A binder for this site on the ArsC/Spx/MgsR family protein of Lactococcus petauri has to satisfy several kinds of chemistry at once. Greasy isoleucines lie beside a helix bearing a tyrosine and acidic side chains, while the edge of a strand offers backbone hydrogen bonds. The binder here is a nanobody, which must meet these demands mainly with its loops CDR1, CDR2 and CDR3.

Target sequence: MIKVYIRIGCTSCYNTIDWFEKYKIKIKIIDINDITKRDLITALSYTTNGTRDLVKQRNRVTNKSRNKLKLLNEMNFNEGLCYLKSNTDILRSPIVLDKEKIVVGYNRDELRMFLSPEYKKCIIH

Starting nanobody: DVQLQESGGGLVQAGGSLRLSCAASGSITSLLLVGWWRQAPGKEREFVARILAGPYIRLADSVKGRFTISIDSAENTLALQMNRLKPEDTAVYYCFAQSGDEYWGQGTQVTVSS

Structure prediction before any mutation:
Amino acid sequence: MIKVYIRIGCTSCYNTIDWFEKYKIKIKIIDINDITKRDLITALSYTTNGTRDLVKQRNRVTNKSRNKLKLLNEMNFNEGLCYLKSNTDILRSPIVLDKEKIVVGYNRDELRMFLSPEYKKCIIH
Amino acid sequence: DVQLQESGGGLVQAGGSLRLSCAASGSITSLLLVGWWRQAPGKEREFVARILAGPYIRLADSVKGRFTISIDSAENTLALQMNRLKPEDTAVYYCFAQSGDEYWGQGTQVTVSS
């Protein structure tokens, strides 16, 4: 099951959903603030650079979020995981996740990974 | 746990109009996606229209210009205004919502006579 974690008001999130709808690929749409620790662990396992790949860039956020990003950089894995679960406002959106892969942000080239024969045949129920 | 109940279906002559409503047991504006699907006899269920959280509306090409989807926050209902109805619009219309889990209504019959 492909999960798409979205933020309300996020154009990249809506473009990503439109892409999946265009290709008739079934997805589960979830509010990013409801992301589970289990899904965070799974997402981190697919990243190259750990939490850095899942969080907003420091120069593109408010002062409040910038301080959260600074604090996160000083944490170990378990501390960082709990911190992200409690501070979902610093996560990038959308986060597209299944059992094998992750796509962070709207990225049409990376989304093509979901065009496998299995996903091309999925119908929204 | 959201329960959805459709109303407003019925028999109408071609060219006529119907307004479908969908009542939700929980706050409809807290749902990430709400919309309408339909299923004609012997066919697969097909997409009609949906609203993503905020103003992002999408309609199927076959109903663009004829159907309008809206939310009444005060009544906590999702509506589908169907104008210039055609016999091919004949189907059971299902209210649908998604916010993690999927929720389906039981459906309401719309029959368009020529």

Residues are numbered sequentially along each chain, not by an antibody scheme. All structures and effects described here come from computer prediction, not from measurement.

At the start, the binder's L32 in CDR1 rests against target I6, I8, I29, I30 and D31. CDR2 faces the target helix: R50 forms salt bridges with its D18 and E21, R58 pairs with E21, and L52, A53 and Y56 gather around its Y14. In CDR3, Q98 and G100 meet the target strand at I29. Each variant is made from the current lead, the best design so far, and compared with it.

## Variant 1: A53G and Y56H

When you put A53G and Y56H into the binder, predicted affinity for the target rises. G53 gives up alanine's contact with target I8 but keeps the backbone hydrogen bond to target Y14. H56 lies against Y14, as the tyrosine did, and also touches and hydrogen-bonds to target D18. Histidine plausibly suits this border between an aromatic ring and an acid, although neither swap is tested alone. Both are carried forward in the current lead.

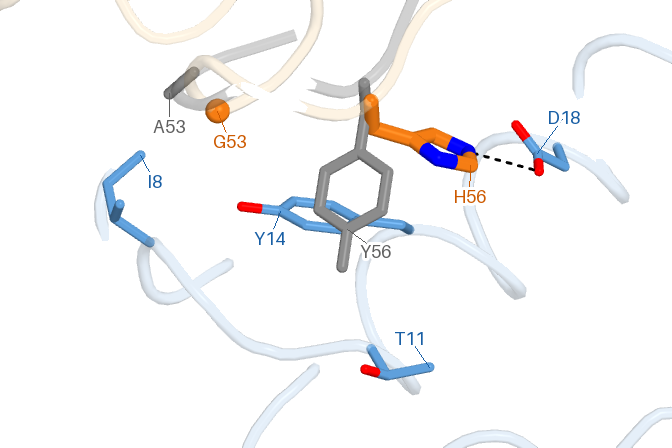
Y56H and A53G are shown near target I8, T11, Y14 and D18, with old side chains gray, new ones orange and target residues blue. These views use one predicted model apiece and draw its polar contacts as dashes; some don't hold up in repeat predictions, and the text doesn't count them.

## Variant 2: R58E and S99G

In this binder, R58E with S99G sharply reduces predicted binding, and no reliable complex emerges. R58 packed and formed a salt bridge with target E21, so glutamate would set like charges together. S99 in CDR3 only grazed target I29. Charge reversal is the more obvious suspect, but glycine could also loosen CDR3. Neither swap is kept.

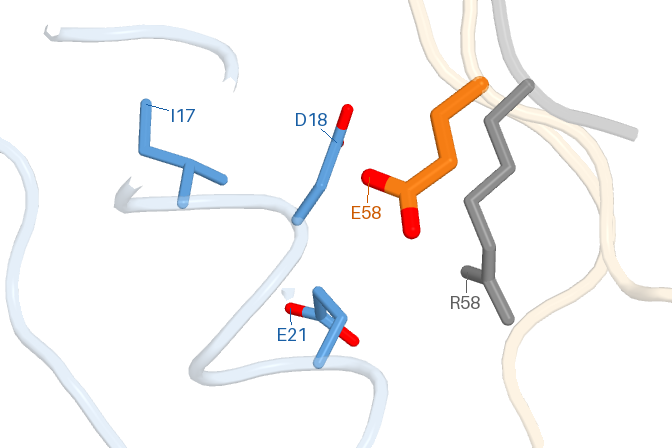
R58E is shown with target I17, D18 and E21.

## Variant 3: G53M and Q98F

Applied to the current lead, G53M and Q98F are predicted to disfavor binding strongly. The binder no longer has a dependable placement. Methionine adds a long side chain where the backbone approaches target Y14, and phenylalanine replaces a flexible, polar residue lying against target I29. Either could crowd the interface, and the lead stands.

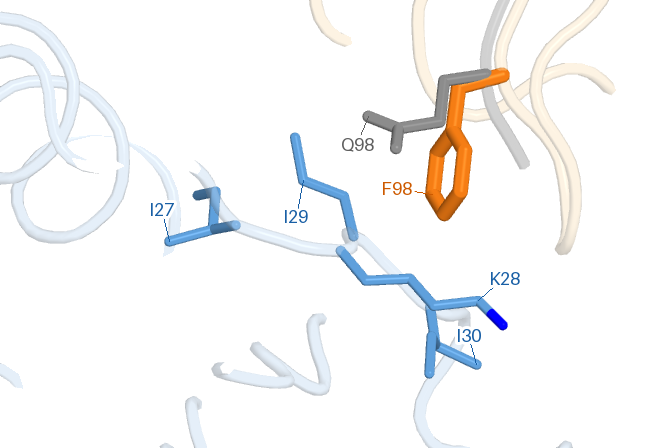
Q98F, laid onto the earlier design's pose, is shown beside target I27, K28, I29 and I30.

## Variant 4: G53S and S99F

With G53S and S99F, the computed affinity of the binder falls steeply, and the docking becomes uncertain. Serine is close in size to the original alanine at 53, but brings a hydroxyl near target I8 and Y14. Phenylalanine puts a large ring where S99 just brushed target I29. Their effects cannot be separated, and both are dropped.

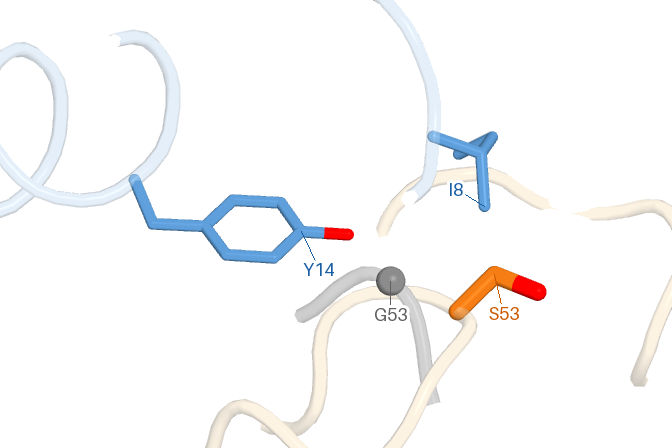
G53S appears with target I8 and Y14.

## Variant 5: L32V and H56K

When you put L32V and H56K into the binder, predicted affinity drops a long way. No trustworthy pose remains. Valine is shorter than leucine and may fail to fill the patch around target I6, I8 and I29. Lysine could in principle pair with target D18, but lacks the ring that H56 lays against target Y14. The lead is unchanged.

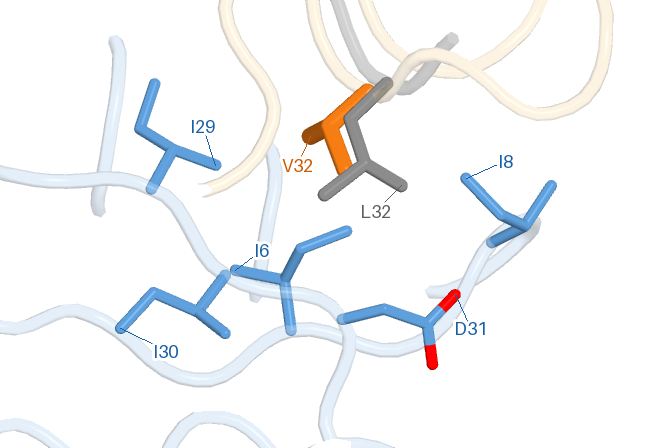
L32V is drawn among target I6, I8, I29, I30 and D31.

## Variant 6: S99E and E102D

In this binder, S99E and E102D greatly reduce modelled binding, leaving the complex ill defined. Both positions are peripheral: S99 skims target I29, and E102 skims target K26. The swaps add a negative charge to CDR3 and shorten an existing one, but such faint contacts do not explain so large a loss. Neither is retained.

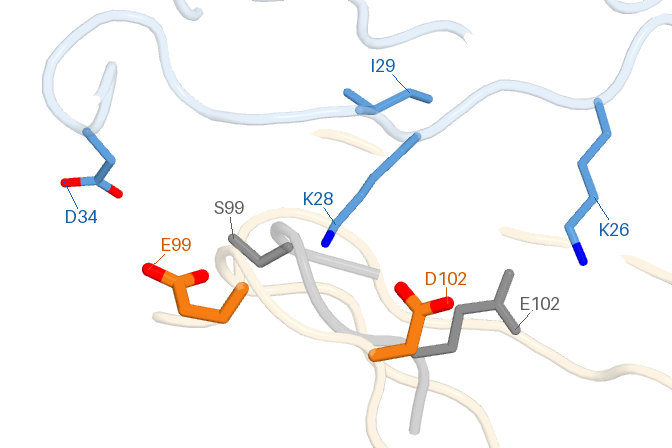
S99E and E102D are shown with target K26, K28, I29 and D34.

## Variant 7: R50Y and L52Y

Applied to the current lead, R50Y and L52Y heavily disfavor predicted binding, and the pose cannot be trusted. Tyrosine cannot reproduce the salt bridges from R50 to target D18 and E21. At 52, a broad ring must fit where leucine nestled against target Y14 and I17. Lost charge and altered shape may both contribute, and the pair is discarded.

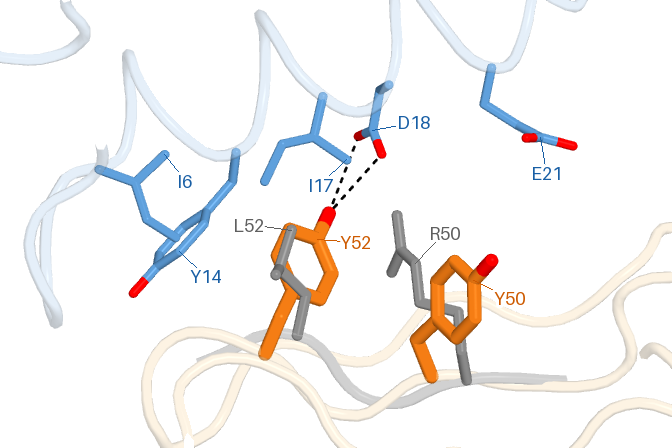
L52Y and R50Y are drawn with target I6, Y14, I17, D18 and E21.

## Variant 8: L32I and L52E

With L32I and L52E, expected affinity falls far below that of the lead, which stays in place. The prediction finds no convincing arrangement. Isoleucine branches closer to the backbone than leucine, which could spoil the fit against target I6 and I8. Glutamate at 52 brings charge to a nonpolar contact with target Y14 and I17, close to the acidic D18.

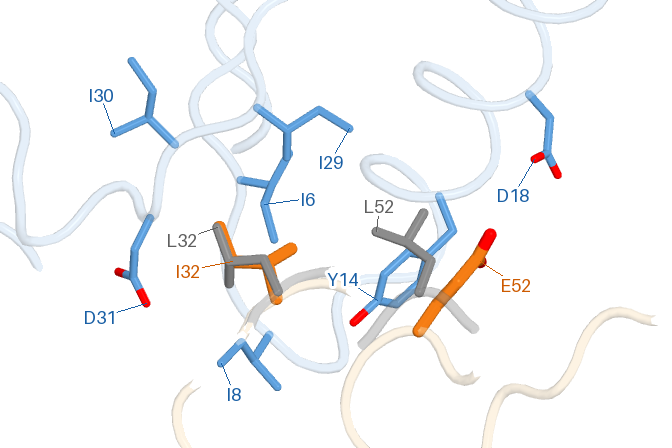
L32I and L52E are shown with target I6, I8, Y14, D18 and I29 through D31.

## Variant 9: L32N and G53Y

When you put L32N and G53Y into the binder, computed affinity declines sharply, with no settled binding geometry. Asparagine resembles leucine in outline, but its amide would find few hydrogen-bond partners among the target's isoleucines. Tyrosine at 53 adds considerable bulk beside the backbone bond to target Y14. Either might be responsible, and neither is kept.

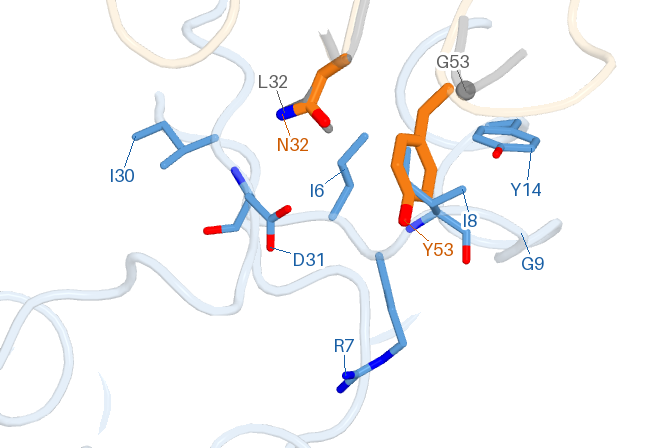
L32N and G53Y, laid onto the earlier design's pose, are shown near target I6, I8, Y14, I30 and D31.

## Variant 10: L52R and G53M

In this binder, L52R and G53M severely reduce predicted binding, and its position on the target becomes doubtful. Although the target helix is acidic, L52 touches its Y14 and I17, where arginine is probably a poor match. Methionine again enlarges position 53, so the blame cannot be assigned. The lead holds.

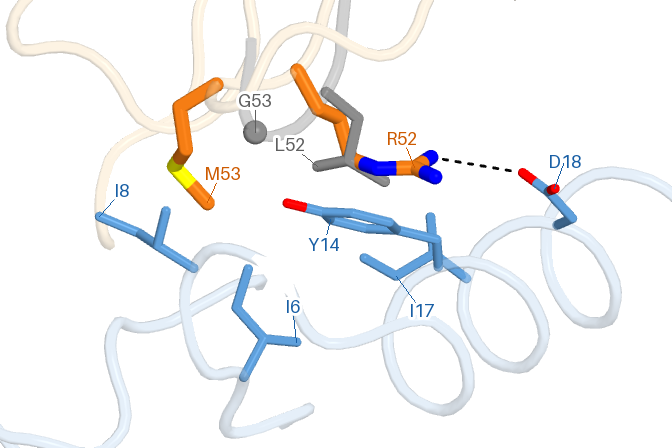
L52R and G53M appear with target I6, I8, Y14, I17 and D18.

## Variant 11: S99Y

Applied to the current lead, S99Y strongly disfavors computed binding and yields no credible complex. This swap stands alone, so the loss is its own, yet serine's glancing contact with target I29 does not explain it. Perhaps a ring this large disturbs CDR3, whose neighboring Q98 and G100 both engage the target strand. Serine stays.

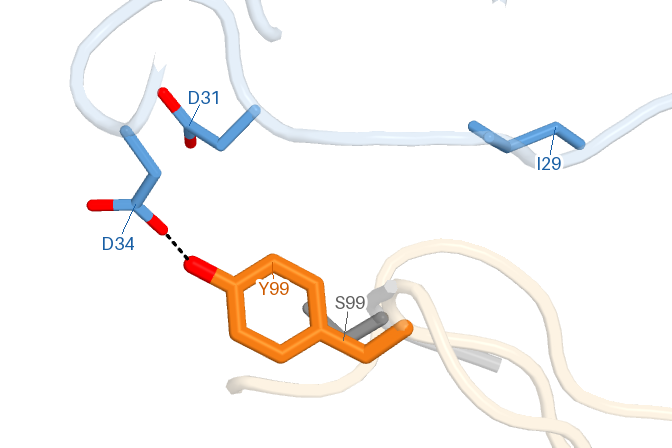
S99Y is shown beside target I29, D31 and D34.

## Variant 12: G100A and E102L

With G100A and E102L, predicted affinity falls heavily, and the binder has no firm placement. The backbone of G100 hydrogen-bonds to that of target I29, an approach so close that even a methyl group might interfere. Leucine also removes a negative charge near target K26, though that contact was slight. Both swaps are set aside.

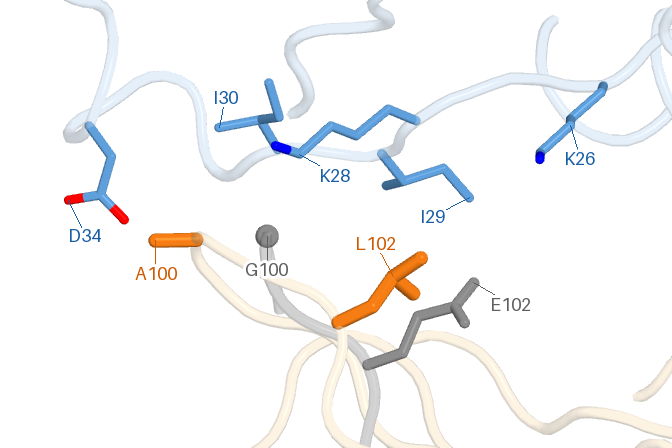
G100A and E102L are drawn with target K26, K28, I29, I30 and D34.

## Variant 13: L52W and G100A

When you put L52W and G100A into the binder, modelled affinity drops steeply, and the pose is unreliable. Tryptophan is hydrophobic, but may be too large for leucine's place against target Y14 and I17. Alanine at 100 could again disturb the backbone pairing with target I29, so the tryptophan cannot be judged separately. The lead remains.

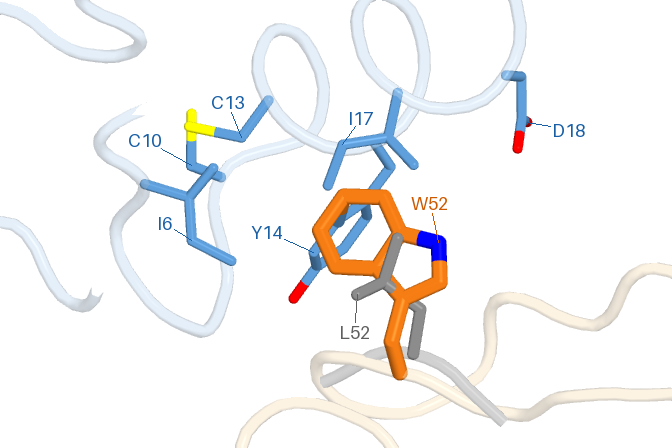
L52W is shown among target I6, C10, C13, Y14, I17 and D18.

## Variant 14: Q98I

In this binder, Q98I greatly reduces expected binding, leaving no well-defined complex. Q98 lies against target I29, so a greasier residue might seem suitable. In the starting design, however, glutamine also reached the backbone of target I27 with a hydrogen bond. The position may need a slender, polar side chain, which neither isoleucine nor the earlier phenylalanine supplies. Glutamine stays.

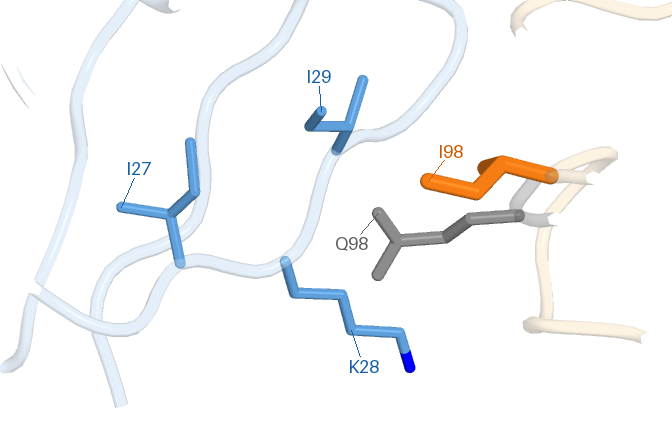
Q98I appears beside target I27, K28 and I29.

## Variant 15: L33K

Applied to the current lead, L33K strongly favors predicted binding. L33 in CDR1 made only marginal contact with target I29. Lysine packs against I29 and forms a salt bridge with target E21, joining the binder's R50 and R58 there. Its hydrocarbon stem and charged tip appear to suit a spot between a greasy strand and an acidic helix. H56 loses its packing against target D18, yet the variant comes out well ahead and becomes the current lead.

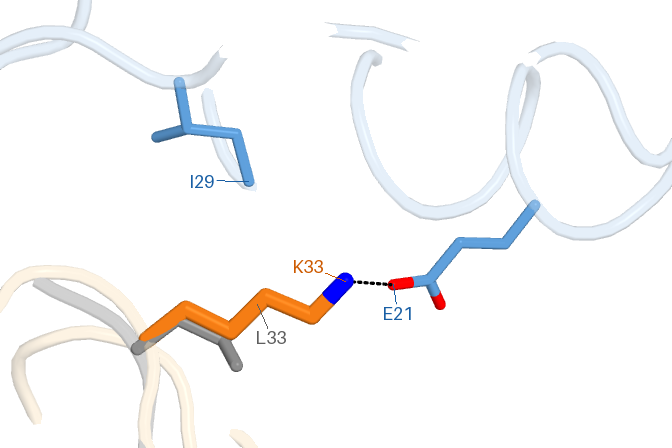
L33K is shown with target E21 and I29.

## Variant 16: S99H

With S99H, the computed affinity stays about where it was. Serine brushed target I29, and histidine adds only equally faint contacts with target D31 and D34. The position can therefore accept a ring, though this lead carries K33 and the one that received tyrosine did not. With no clear gain, serine is retained.

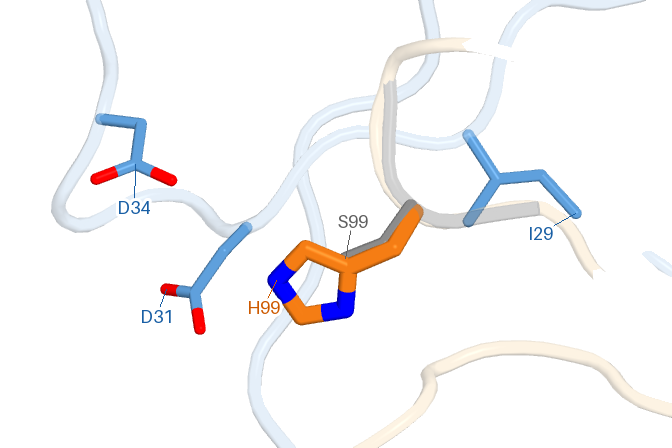
S99H is drawn near target I29, D31 and D34.

## Variant 17: L52I

When you put L52I into the binder, predicted affinity falls. Isoleucine still packs against target Y14 and I17, so the contacts alone do not explain the decline. Since the two side chains are isomers, the likely cause is shape, with branching near the backbone giving a poorer fit. Leucine stays.

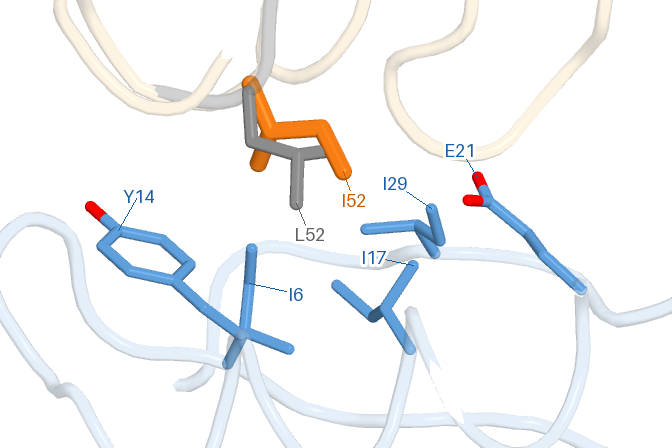
L52I is shown with target I6, Y14, I17, E21 and I29.

## Variant 18: G100V

In this binder, G100V sharply reduces predicted binding, and no dependable pose survives. Valine may obstruct the backbone hydrogen bond to target I29, or resist a loop conformation that glycine adopts easily. Either reading also fits the two variants containing G100A. The lead keeps its glycine.

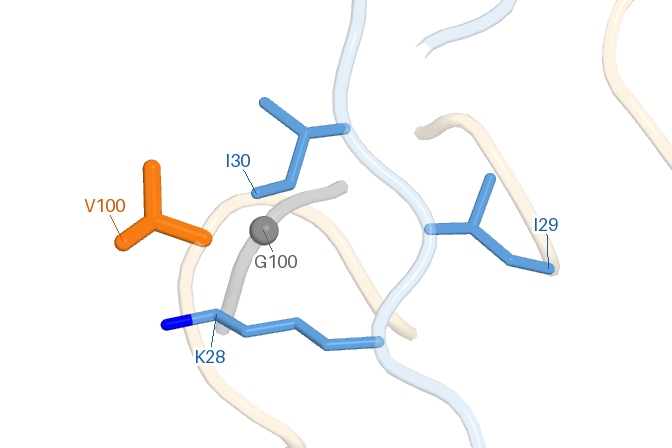
G100V appears beside target K28, I29 and I30.

## Variant 19: G54A and S99T

Applied to the current lead, G54A and S99T are roughly neutral for modelled binding. G54 in CDR2 just grazed target Y14, and alanine makes no consistent contact. Threonine skims target I29 much as serine did. These small changes at the rim seem to be tolerated together, but are not carried forward.

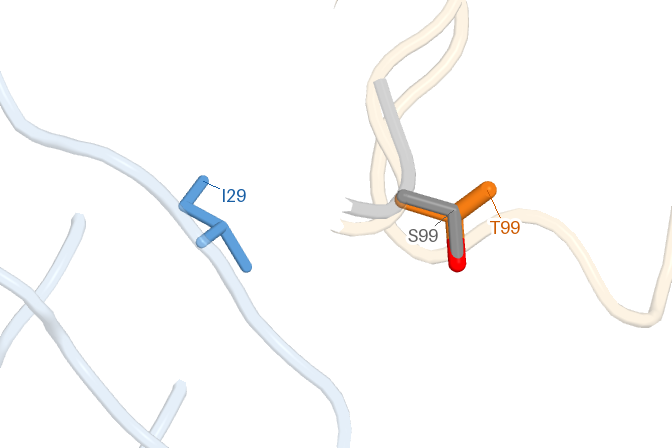
S99T is shown next to target I29.

## What the target asks of a binder

The best design is variant 15, which carries L33K, A53G and Y56H and is predicted to bind far better than the starting nanobody.

Final sequence: DVQLQESGGGLVQAGGSLRLSCAASGSITSLLKVGWWRQAPGKEREFVARILGGPHIRLADSVKGRFTISIDSAENTLALQMNRLKPEDTAVYYCFAQSGDEYWGQGTQVTVSS

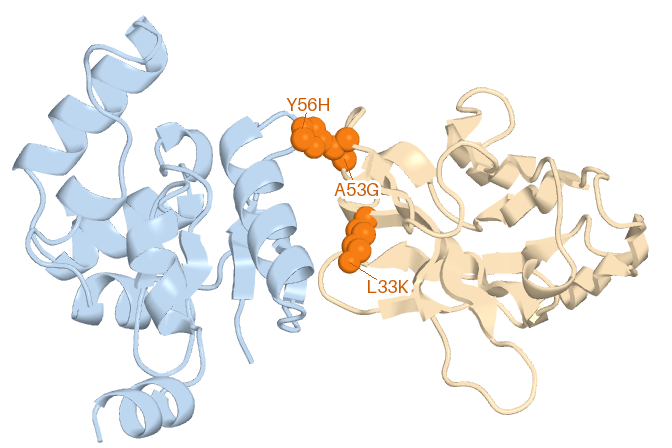
The final complex is shown with the target pale blue, the binder pale orange and side chains that differ from the start as orange spheres.

The predictions favor positive charge facing the target's acidic helix: binder R50 against D18 and E21, with R58 and K33 also against E21. Lysine at 33, which reaches target I29 as well, gives the clearest gain from a single swap.

For the nonpolar surfaces, they favor leucine at binder 32, on the patch around target I6, I8 and I29, and at 52, against target Y14 and I17. Even isoleucine is a poorer choice at 52, whereas replacements at 32 were only tested alongside other swaps. Near target Y14, the favored pair is G53, bonding through its backbone, and H56, packing on the ring. Along the target strand, glutamine at 98 and glycine at 100 maintain the contact with I29.

The predictions argue most directly against isoleucine at 98, valine at 100 and, at least without K33, tyrosine at 99. Paired swaps also suggest avoiding bulk at 53, charged or aromatic residues at 52, and loss of either arginine. Binder positions 54 and 99 allow some variation, but with no predicted benefit.